# Side-chain changes in a minibinder against BolA-like protein 2

The target is human BolA-like protein 2.

Target sequence: MELSAEYLREKLQRDLEAEHVEVEDTTLNRCSCSFRVLVVSAKFEGKPLLQRHRLVNACLAEELPHIHAFEQKTLTPDQWARERQK

Starting binder sequence: HGIRIVVIEEKEDVIIYAIEDERVARLGLSAYLQVRRGRIFLFVENGEKNRSILLLLATVDEEEFERSKRDPMRVLRRYYRDYEEVVRRIQ

Computed backbone of the complex, before any changes:
């Protein structure tokens, strides 16, 4: 399975109905497939961090076994708006 | 020493353990070991920064999966450098 930042961005945006998604390929070696993502979605509202990250992990359940390191940051739209004001 | 590993979820193909490490907890972090059929992952989250890291520790055959289920502390000891590195990185 070939994974790209564009593929992940589109899947996360679609499946989580995300307001904003950023995906960075953080692979250091050609043998390792690693990504860092930022996901902003109303689906995270009222959820503790573990539940928010479980939603993302469930969305990517078929992809994660092929990823060496997966870093994520999950924000509600309100949290995202506050971060952008700085 | 001082680290406990506690089952928090158990299914046929996966066991998830919490790694209870007071030094890591004082940093505001939560750490987990996920032993899945075929793969073992380390998961660490930073609640203050809304971040987490999921790191693939190993691909394992059936025999290693069963050993890892029986002795998750052995797994943590084997990958302790990775554990400390992820804890450092997510801060």
């Amino acid at each position: 399975m070939e994974l790209s930042a564009e593929y992940l961005r589109e899947k996360l945006q679609r499946d989580l109905e995300a307001e904003h998604v950023e995906v960075e390929d953080t692979t250091l070696n050609r043998c390792s497939c690693s990504f860092r993502v930022l996901v902003v979605s109303a689906k995270f509202e009222g959820k503790p961090l573990l539940q928010r990250h479980r939603l993302v992990n469930a969305c990517l359940a078929e992809e994660l076994p092929h990823i060496h390191a997966f870093e994520q940051k999950t924000l509600t739209p309100d949290q995202w708006a506050r971060e952008r004001q700085k | 020493h001082g680290i406990r590993i506690v089952v928090i979820e158990e299914k046929e193909d996966v066991i998830i353990y919490a790694i209870e490490d007071e030094r890591v907890a004082r940093l505001g972090l939560s750490a987990y070991l996920q032993v899945r059929r075929g793969r073992i992952f380390l998961f660490v989250e930073n609640g203050e920064k809304n971040r987490s890291i999921l790191l693939l520790l190993a691909t394992v055959d059936e025999e290693e999966f069963e050993r890892s289920k029986r002795d998750p502390m052995r797994v943590l000891r084997r990958y302790y450098r990775d554990y400390e590195e992820v804890v450092r990185r997510i801060q």

All structures and effects on binding described here come from computation, not from experiment.

## Trial 1: Glutamate in place of Lys49, alanine in place of Ser52

Putting glutamate in place of the binder's Lys49 and alanine in place of its Ser52 is computed to be favorable relative to the start. Position 52 lies in strand 5, which pairs with a target strand. Alanine keeps the backbone pairing with target Gln72 and still rests against target His53, but gives up serine's hydrogen bond to that histidine. Binder Glu45 now hydrogen-bonds to target His53 and the backbone of target Leu50, so removing the hydroxyl may free the histidine for another partner.

Binder Tyr32 also meets Leu50, while binder Arg89 loses its salt bridge to target Glu71, and binder Arg51 no longer sits near the like-charged target Arg36. Loop residue 49 only grazes target Lys73, before and after. Neither change can be credited alone, and both are carried forward.

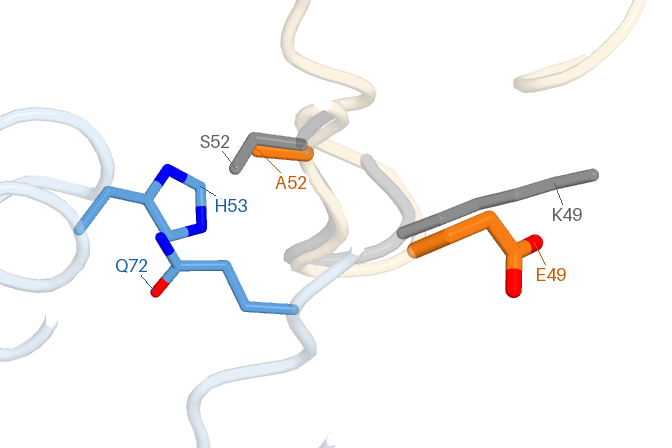
Ser52 to alanine and Lys49 to glutamate, with old side chains in gray, new ones in orange, and target His53 and Gln72 in blue. Here and below, any dashes link polar atoms that lie close in one sampled model; only those that persist from model to model count as bonds in the text.

## Trial 2: Aspartate in place of Glu9

Aspartate in place of Glu9, in binder strand 1, is computed to be neutral against the best design so far and is not kept. The shorter acid loses the salt bridge to target Arg54, and binder Glu45 loses some of its contacts with the same helix, while binder Asn50 picks up target Leu49. The salt bridge appears dispensable, as exposed ion pairs often are.

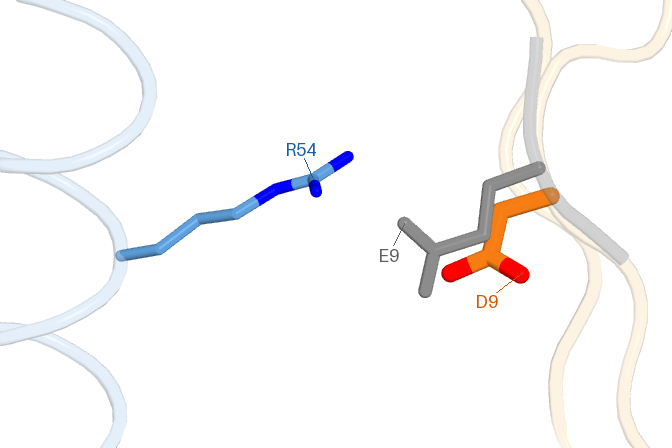
Glu9 to aspartate, shown with target Arg54.

## Trial 3: Tyrosine in place of Arg51

With tyrosine in place of Arg51, the result is computed to be strongly unfavorable, so arginine stays. This strand 5 residue lies against target Lys73 and, in the best design so far, forms a salt bridge with target Glu71. A rigid, neutral ring offers neither arginine's charge nor its flexibility, which may be the trouble. The variant cannot be placed reliably on the target, so its own contacts are unknown.

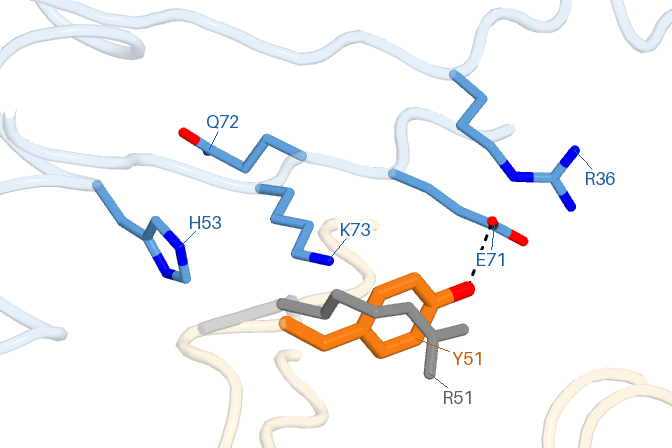
Arg51 to tyrosine, with target Arg36, His53, Glu71, Gln72 and Lys73.

## Trial 4: Histidine in place of Arg39, lysine in place of Leu55

Histidine in place of Arg39, together with lysine in place of Leu55, is computed to make little difference. In binder strand 4, histidine still touches target Pro65 but lacks arginine's hydrogen bond to its backbone. In strand 5, leucine's packing against target His68 gives way to a glancing approach to His68 and Ala69. Binder Arg51 also loses its salt bridge, while binder Phe41 settles against target Leu64 and Pro65, perhaps in compensation. Neither change is retained.

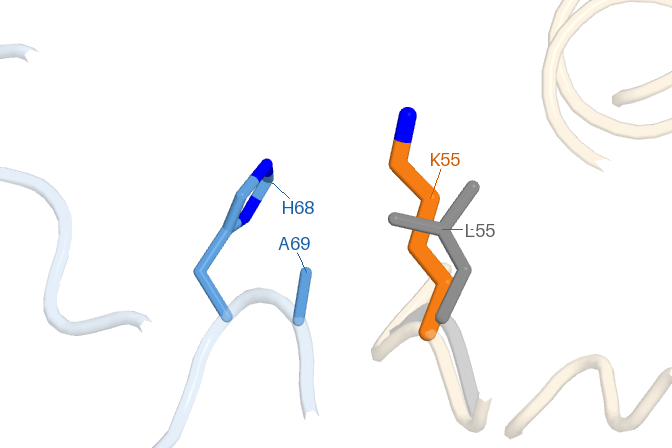
Leu55 to lysine, beside target His68 and Ala69.

## Trial 5: Aspartate in place of Arg51, tyrosine in place of Ala52

This trial combines aspartate in place of Arg51 with tyrosine in place of Ala52, and is computed to be highly unfavorable. Both are dropped. No dependable pose emerges, leaving the old strand 5 contacts as the only guide. Aspartate would bring a negative charge near target Glu71, and tyrosine might crowd target His53 and disturb the backbone pairing with target Gln72. Either or both could be responsible.

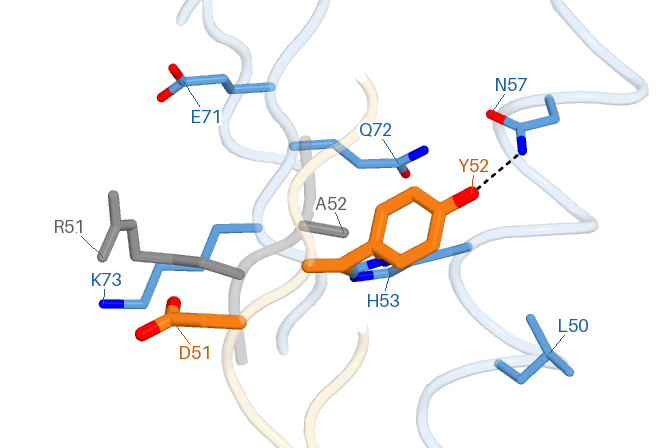
Ala52 to tyrosine and Arg51 to aspartate, with target residues including His53, Glu71 and Gln72.

## Trial 6: Methionine in place of Phe41, tryptophan in place of Asn50

Methionine in place of Phe41 and tryptophan in place of Asn50 are jointly computed to be very unfavorable, and neither is kept. Binder Phe41, in strand 4, only brushes target Leu64. Binder Asn50, in strand 5, is more engaged with the target: it hydrogen-bonds to Arg52, pairs its backbone with Thr74 and leans on Leu75. A bulky indole there is a plausible culprit, but the changes are not separated and the new pose is too uncertain to interpret.

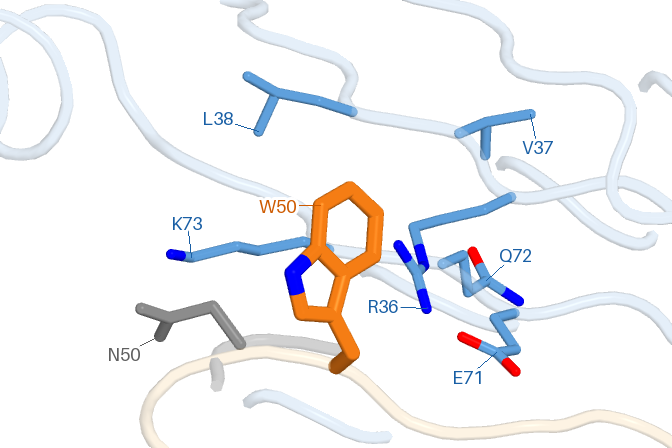
Asn50 to tryptophan, with the old binder laid onto the new pose and target residues including Arg36, Leu38, Glu71 and Lys73.

## Trial 7: Glutamate in place of Gly47 and of Arg78

The computed effect of glutamate in place of both Gly47 and Arg78 is negligible. The binder's new loop side chain at 47 reaches target Leu49, which glycine hardly touches, though a charged residue is an indifferent partner for leucine. Position 78, in binder helix 3, has no lasting contact with the target in either form. The best design so far stands.

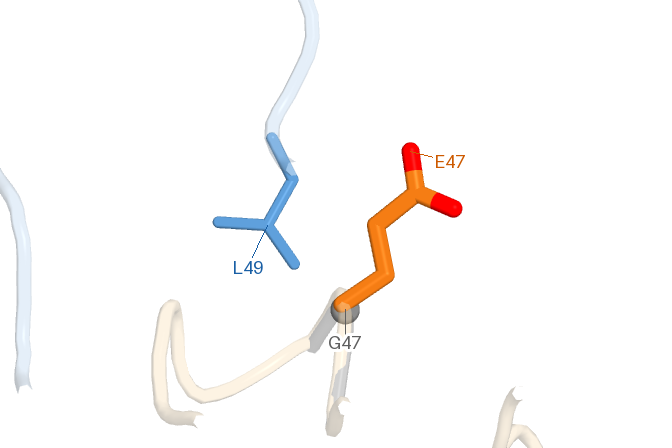
Gly47 to glutamate, next to target Leu49.

## Trial 8: Valine in place of Ile15

Valine in place of Ile15 is computed to be neutral and is set aside. Neither residue engages the target from this position in strand 2. Binder Tyr32 and Glu45 lose some contacts around target Leu49 and Leu50, apparently at little cost.

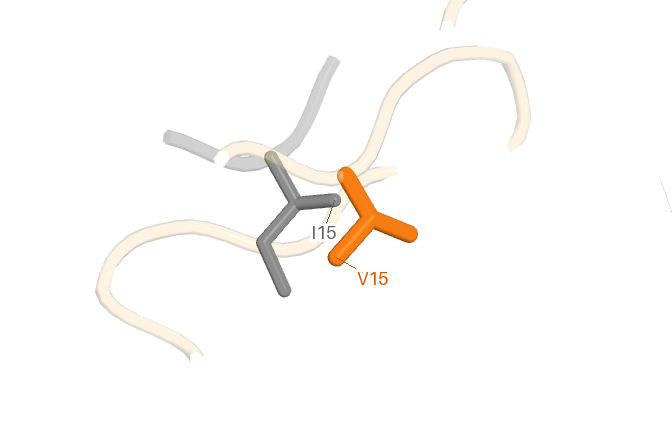
Ile15 to valine, with no target residue near enough to draw.

## Trial 9: Tyrosine in place of Leu54

Introducing tyrosine in place of Leu54 is computed to be unfavorable, so leucine remains. The strand 5 backbone still pairs with target Phe70, but the side chain leaves target Leu64 and lies against Asn57 and Phe70 instead. The larger ring with its polar hydroxyl probably suits this spot less well than an aliphatic chain that meets Leu64.

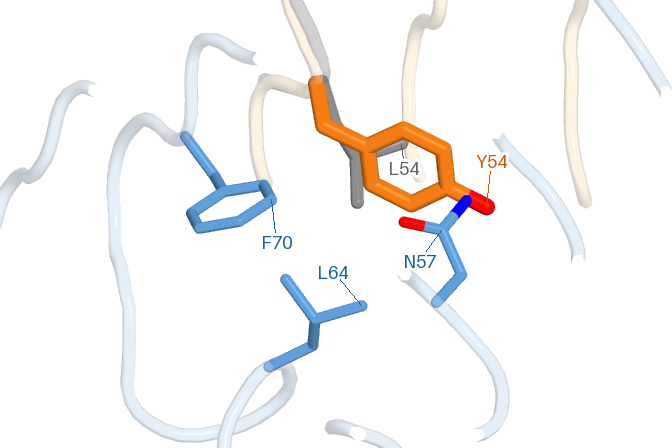
Leu54 to tyrosine, among target Asn57, Leu64 and Phe70.

## Trial 10: Leucine in place of Ile8

Leucine in place of Ile8 leaves predicted binding essentially unchanged and is not adopted. This strand 1 position makes no persistent target contact with either isomer. The same contacts of binder Tyr32 and Glu45 lapse as in trial 8, again suggesting that they count for little.

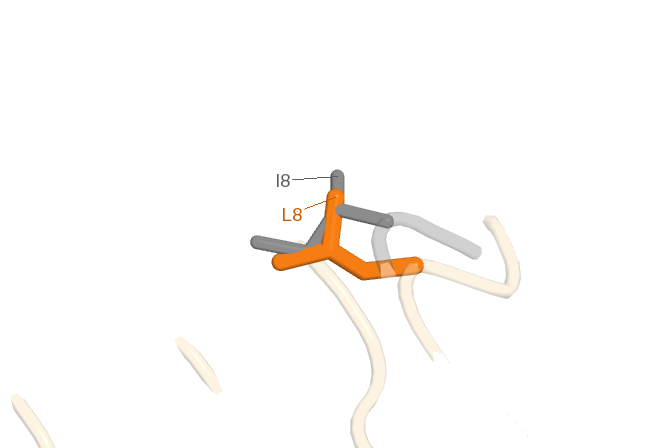
Ile8 to leucine, with no target residue within drawing range.

## Trial 11: Phenylalanine in place of Ile16

Phenylalanine in place of Ile16 is computed to be favorable and joins the best design so far. From binder strand 2, isoleucine scarcely reaches target Arg54, whereas phenylalanine lies against both Leu50 and Arg54 of the target helix. The ring likely helps by covering the leucine and the flat or aliphatic parts of the arginine. Nearby, target Leu49 trades its contact with binder Glu45 for one with binder Asn50.

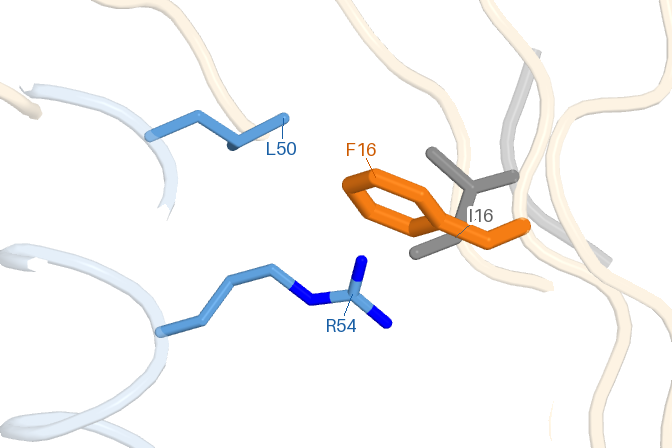
Ile16 to phenylalanine, with target Leu50 and Arg54.

## Trial 12: Methionine in place of Leu54, serine in place of Asp61

Taken together, methionine in place of Leu54 and serine in place of Asp61 are computed to be neutral, and neither goes forward. Methionine preserves both the contact with target Leu64 and the backbone pairing with target Phe70, consistent with a preference for a nonpolar, nonaromatic chain here. Binder loop position 61 has no stable target contact either way, and binder Glu45 regains target Leu49.

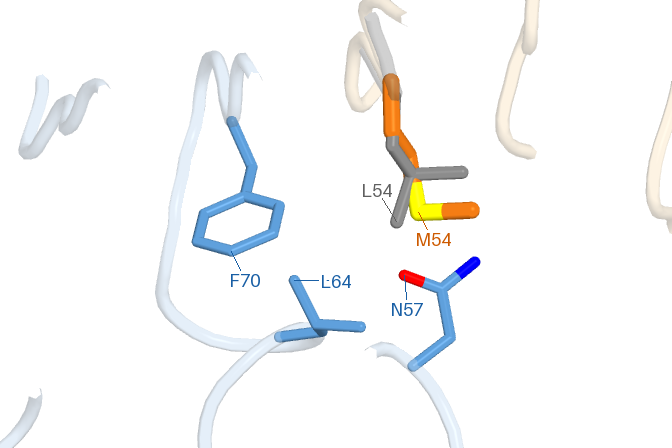
Leu54 to methionine, among target Asn57, Leu64 and Phe70.

## Trial 13: Serine in place of Phe43 and of Ala52

Serine in place of both Phe43 and Ala52 is computed to have no clear effect, so the best design so far is unchanged. In binder strand 4, position 43 loses its packing against target Leu50 and His53, and binder Phe16 also slips off Leu50. Binder Ser52 recovers its hydrogen bond to His53 as Glu45 loses its bonds to His53 and the Leu50 backbone, reversing the exchange in trial 1. The contacts do not readily explain why the lost packing costs so little.

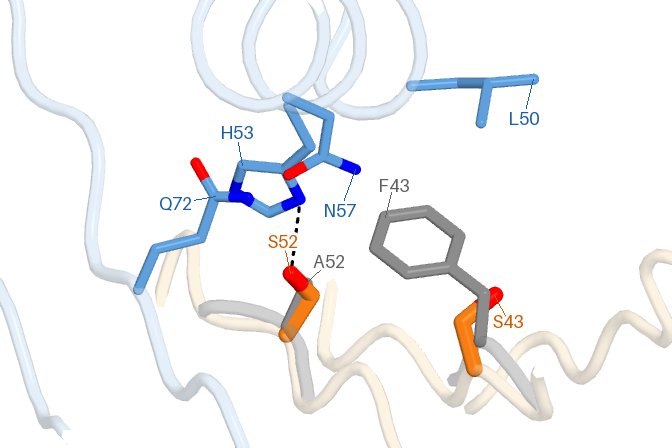
Ala52 and Phe43 each to serine, with target Leu50, His53, Asn57 and Gln72.

## Trial 14: Methionine in place of Phe43, arginine in place of Thr59

Pairing methionine in place of Phe43 with arginine in place of Thr59 is computed to be slightly favorable, and both are kept. Methionine stays against target His53 but lacks the ring's contact with target Leu50, while binder Glu45 returns to target Leu49. Position 59, in strand 5, holds no steady contact with the target before or after. The small gain has no obvious structural cause and cannot be assigned to either change.

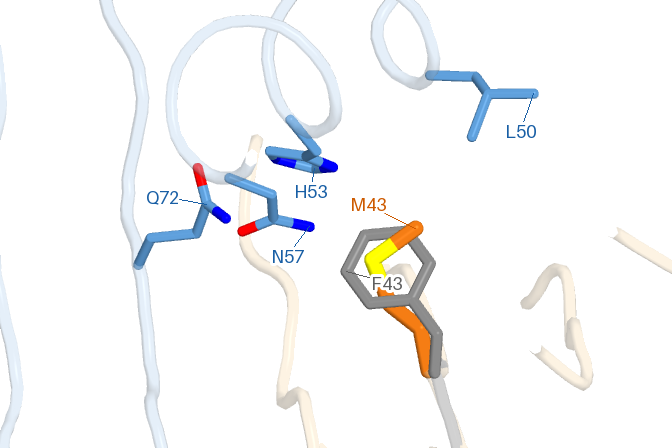
Phe43 to methionine, with target Leu50, His53, Asn57 and Gln72.

## Phe16, Met43, Glu49, Ala52 and Arg59 together

The best design overall comes from trial 14 and also carries the changes of trials 1 and 11. It is computed to be far more favorable than the start, and its interface is predicted with confidence.

Final binder sequence: HGIRIVVIEEKEDVIFYAIEDERVARLGLSAYLQVRRGRIFLMVENGEENRAILLLLARVDEEEFERSKRDPMRVLRRYYRDYEEVVRRIQ

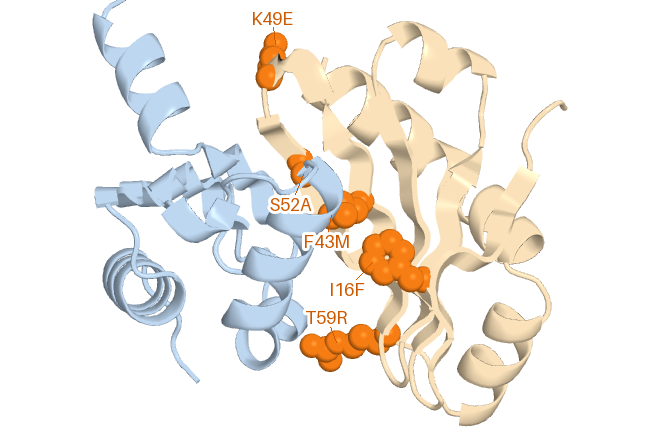
The whole final complex, with the target in pale blue, the binder in pale orange and side chains that differ from the start as orange spheres.

The predictions favor a binder strand, residues 50 to 56, whose backbone pairs with target Thr74, Gln72, Phe70 and His68. Along it they favor keeping asparagine at 50, arginine at 51 beside target Lys73, a small residue at 52 against target His53, and leucine or methionine at 54 against target Leu64.

Over the target helix, they favor phenylalanine at binder position 16, covering Leu50 and Arg54. Binder Glu45 supplies a hydrogen bond to target His53 and Met43 rests against it, although position 43 seems tolerant. The salt bridge from binder Glu9 and the hydrogen bond from binder Arg39 appear optional, and conservative changes at 8 and 15 offer no predicted gain.

What the predictions discourage is aromatic bulk in the paired strand. Tyrosine is unfavorable on its own at 54 and strongly so at 51, while tryptophan at 50 and tyrosine at 52 are suspect, each having been tried only alongside another change.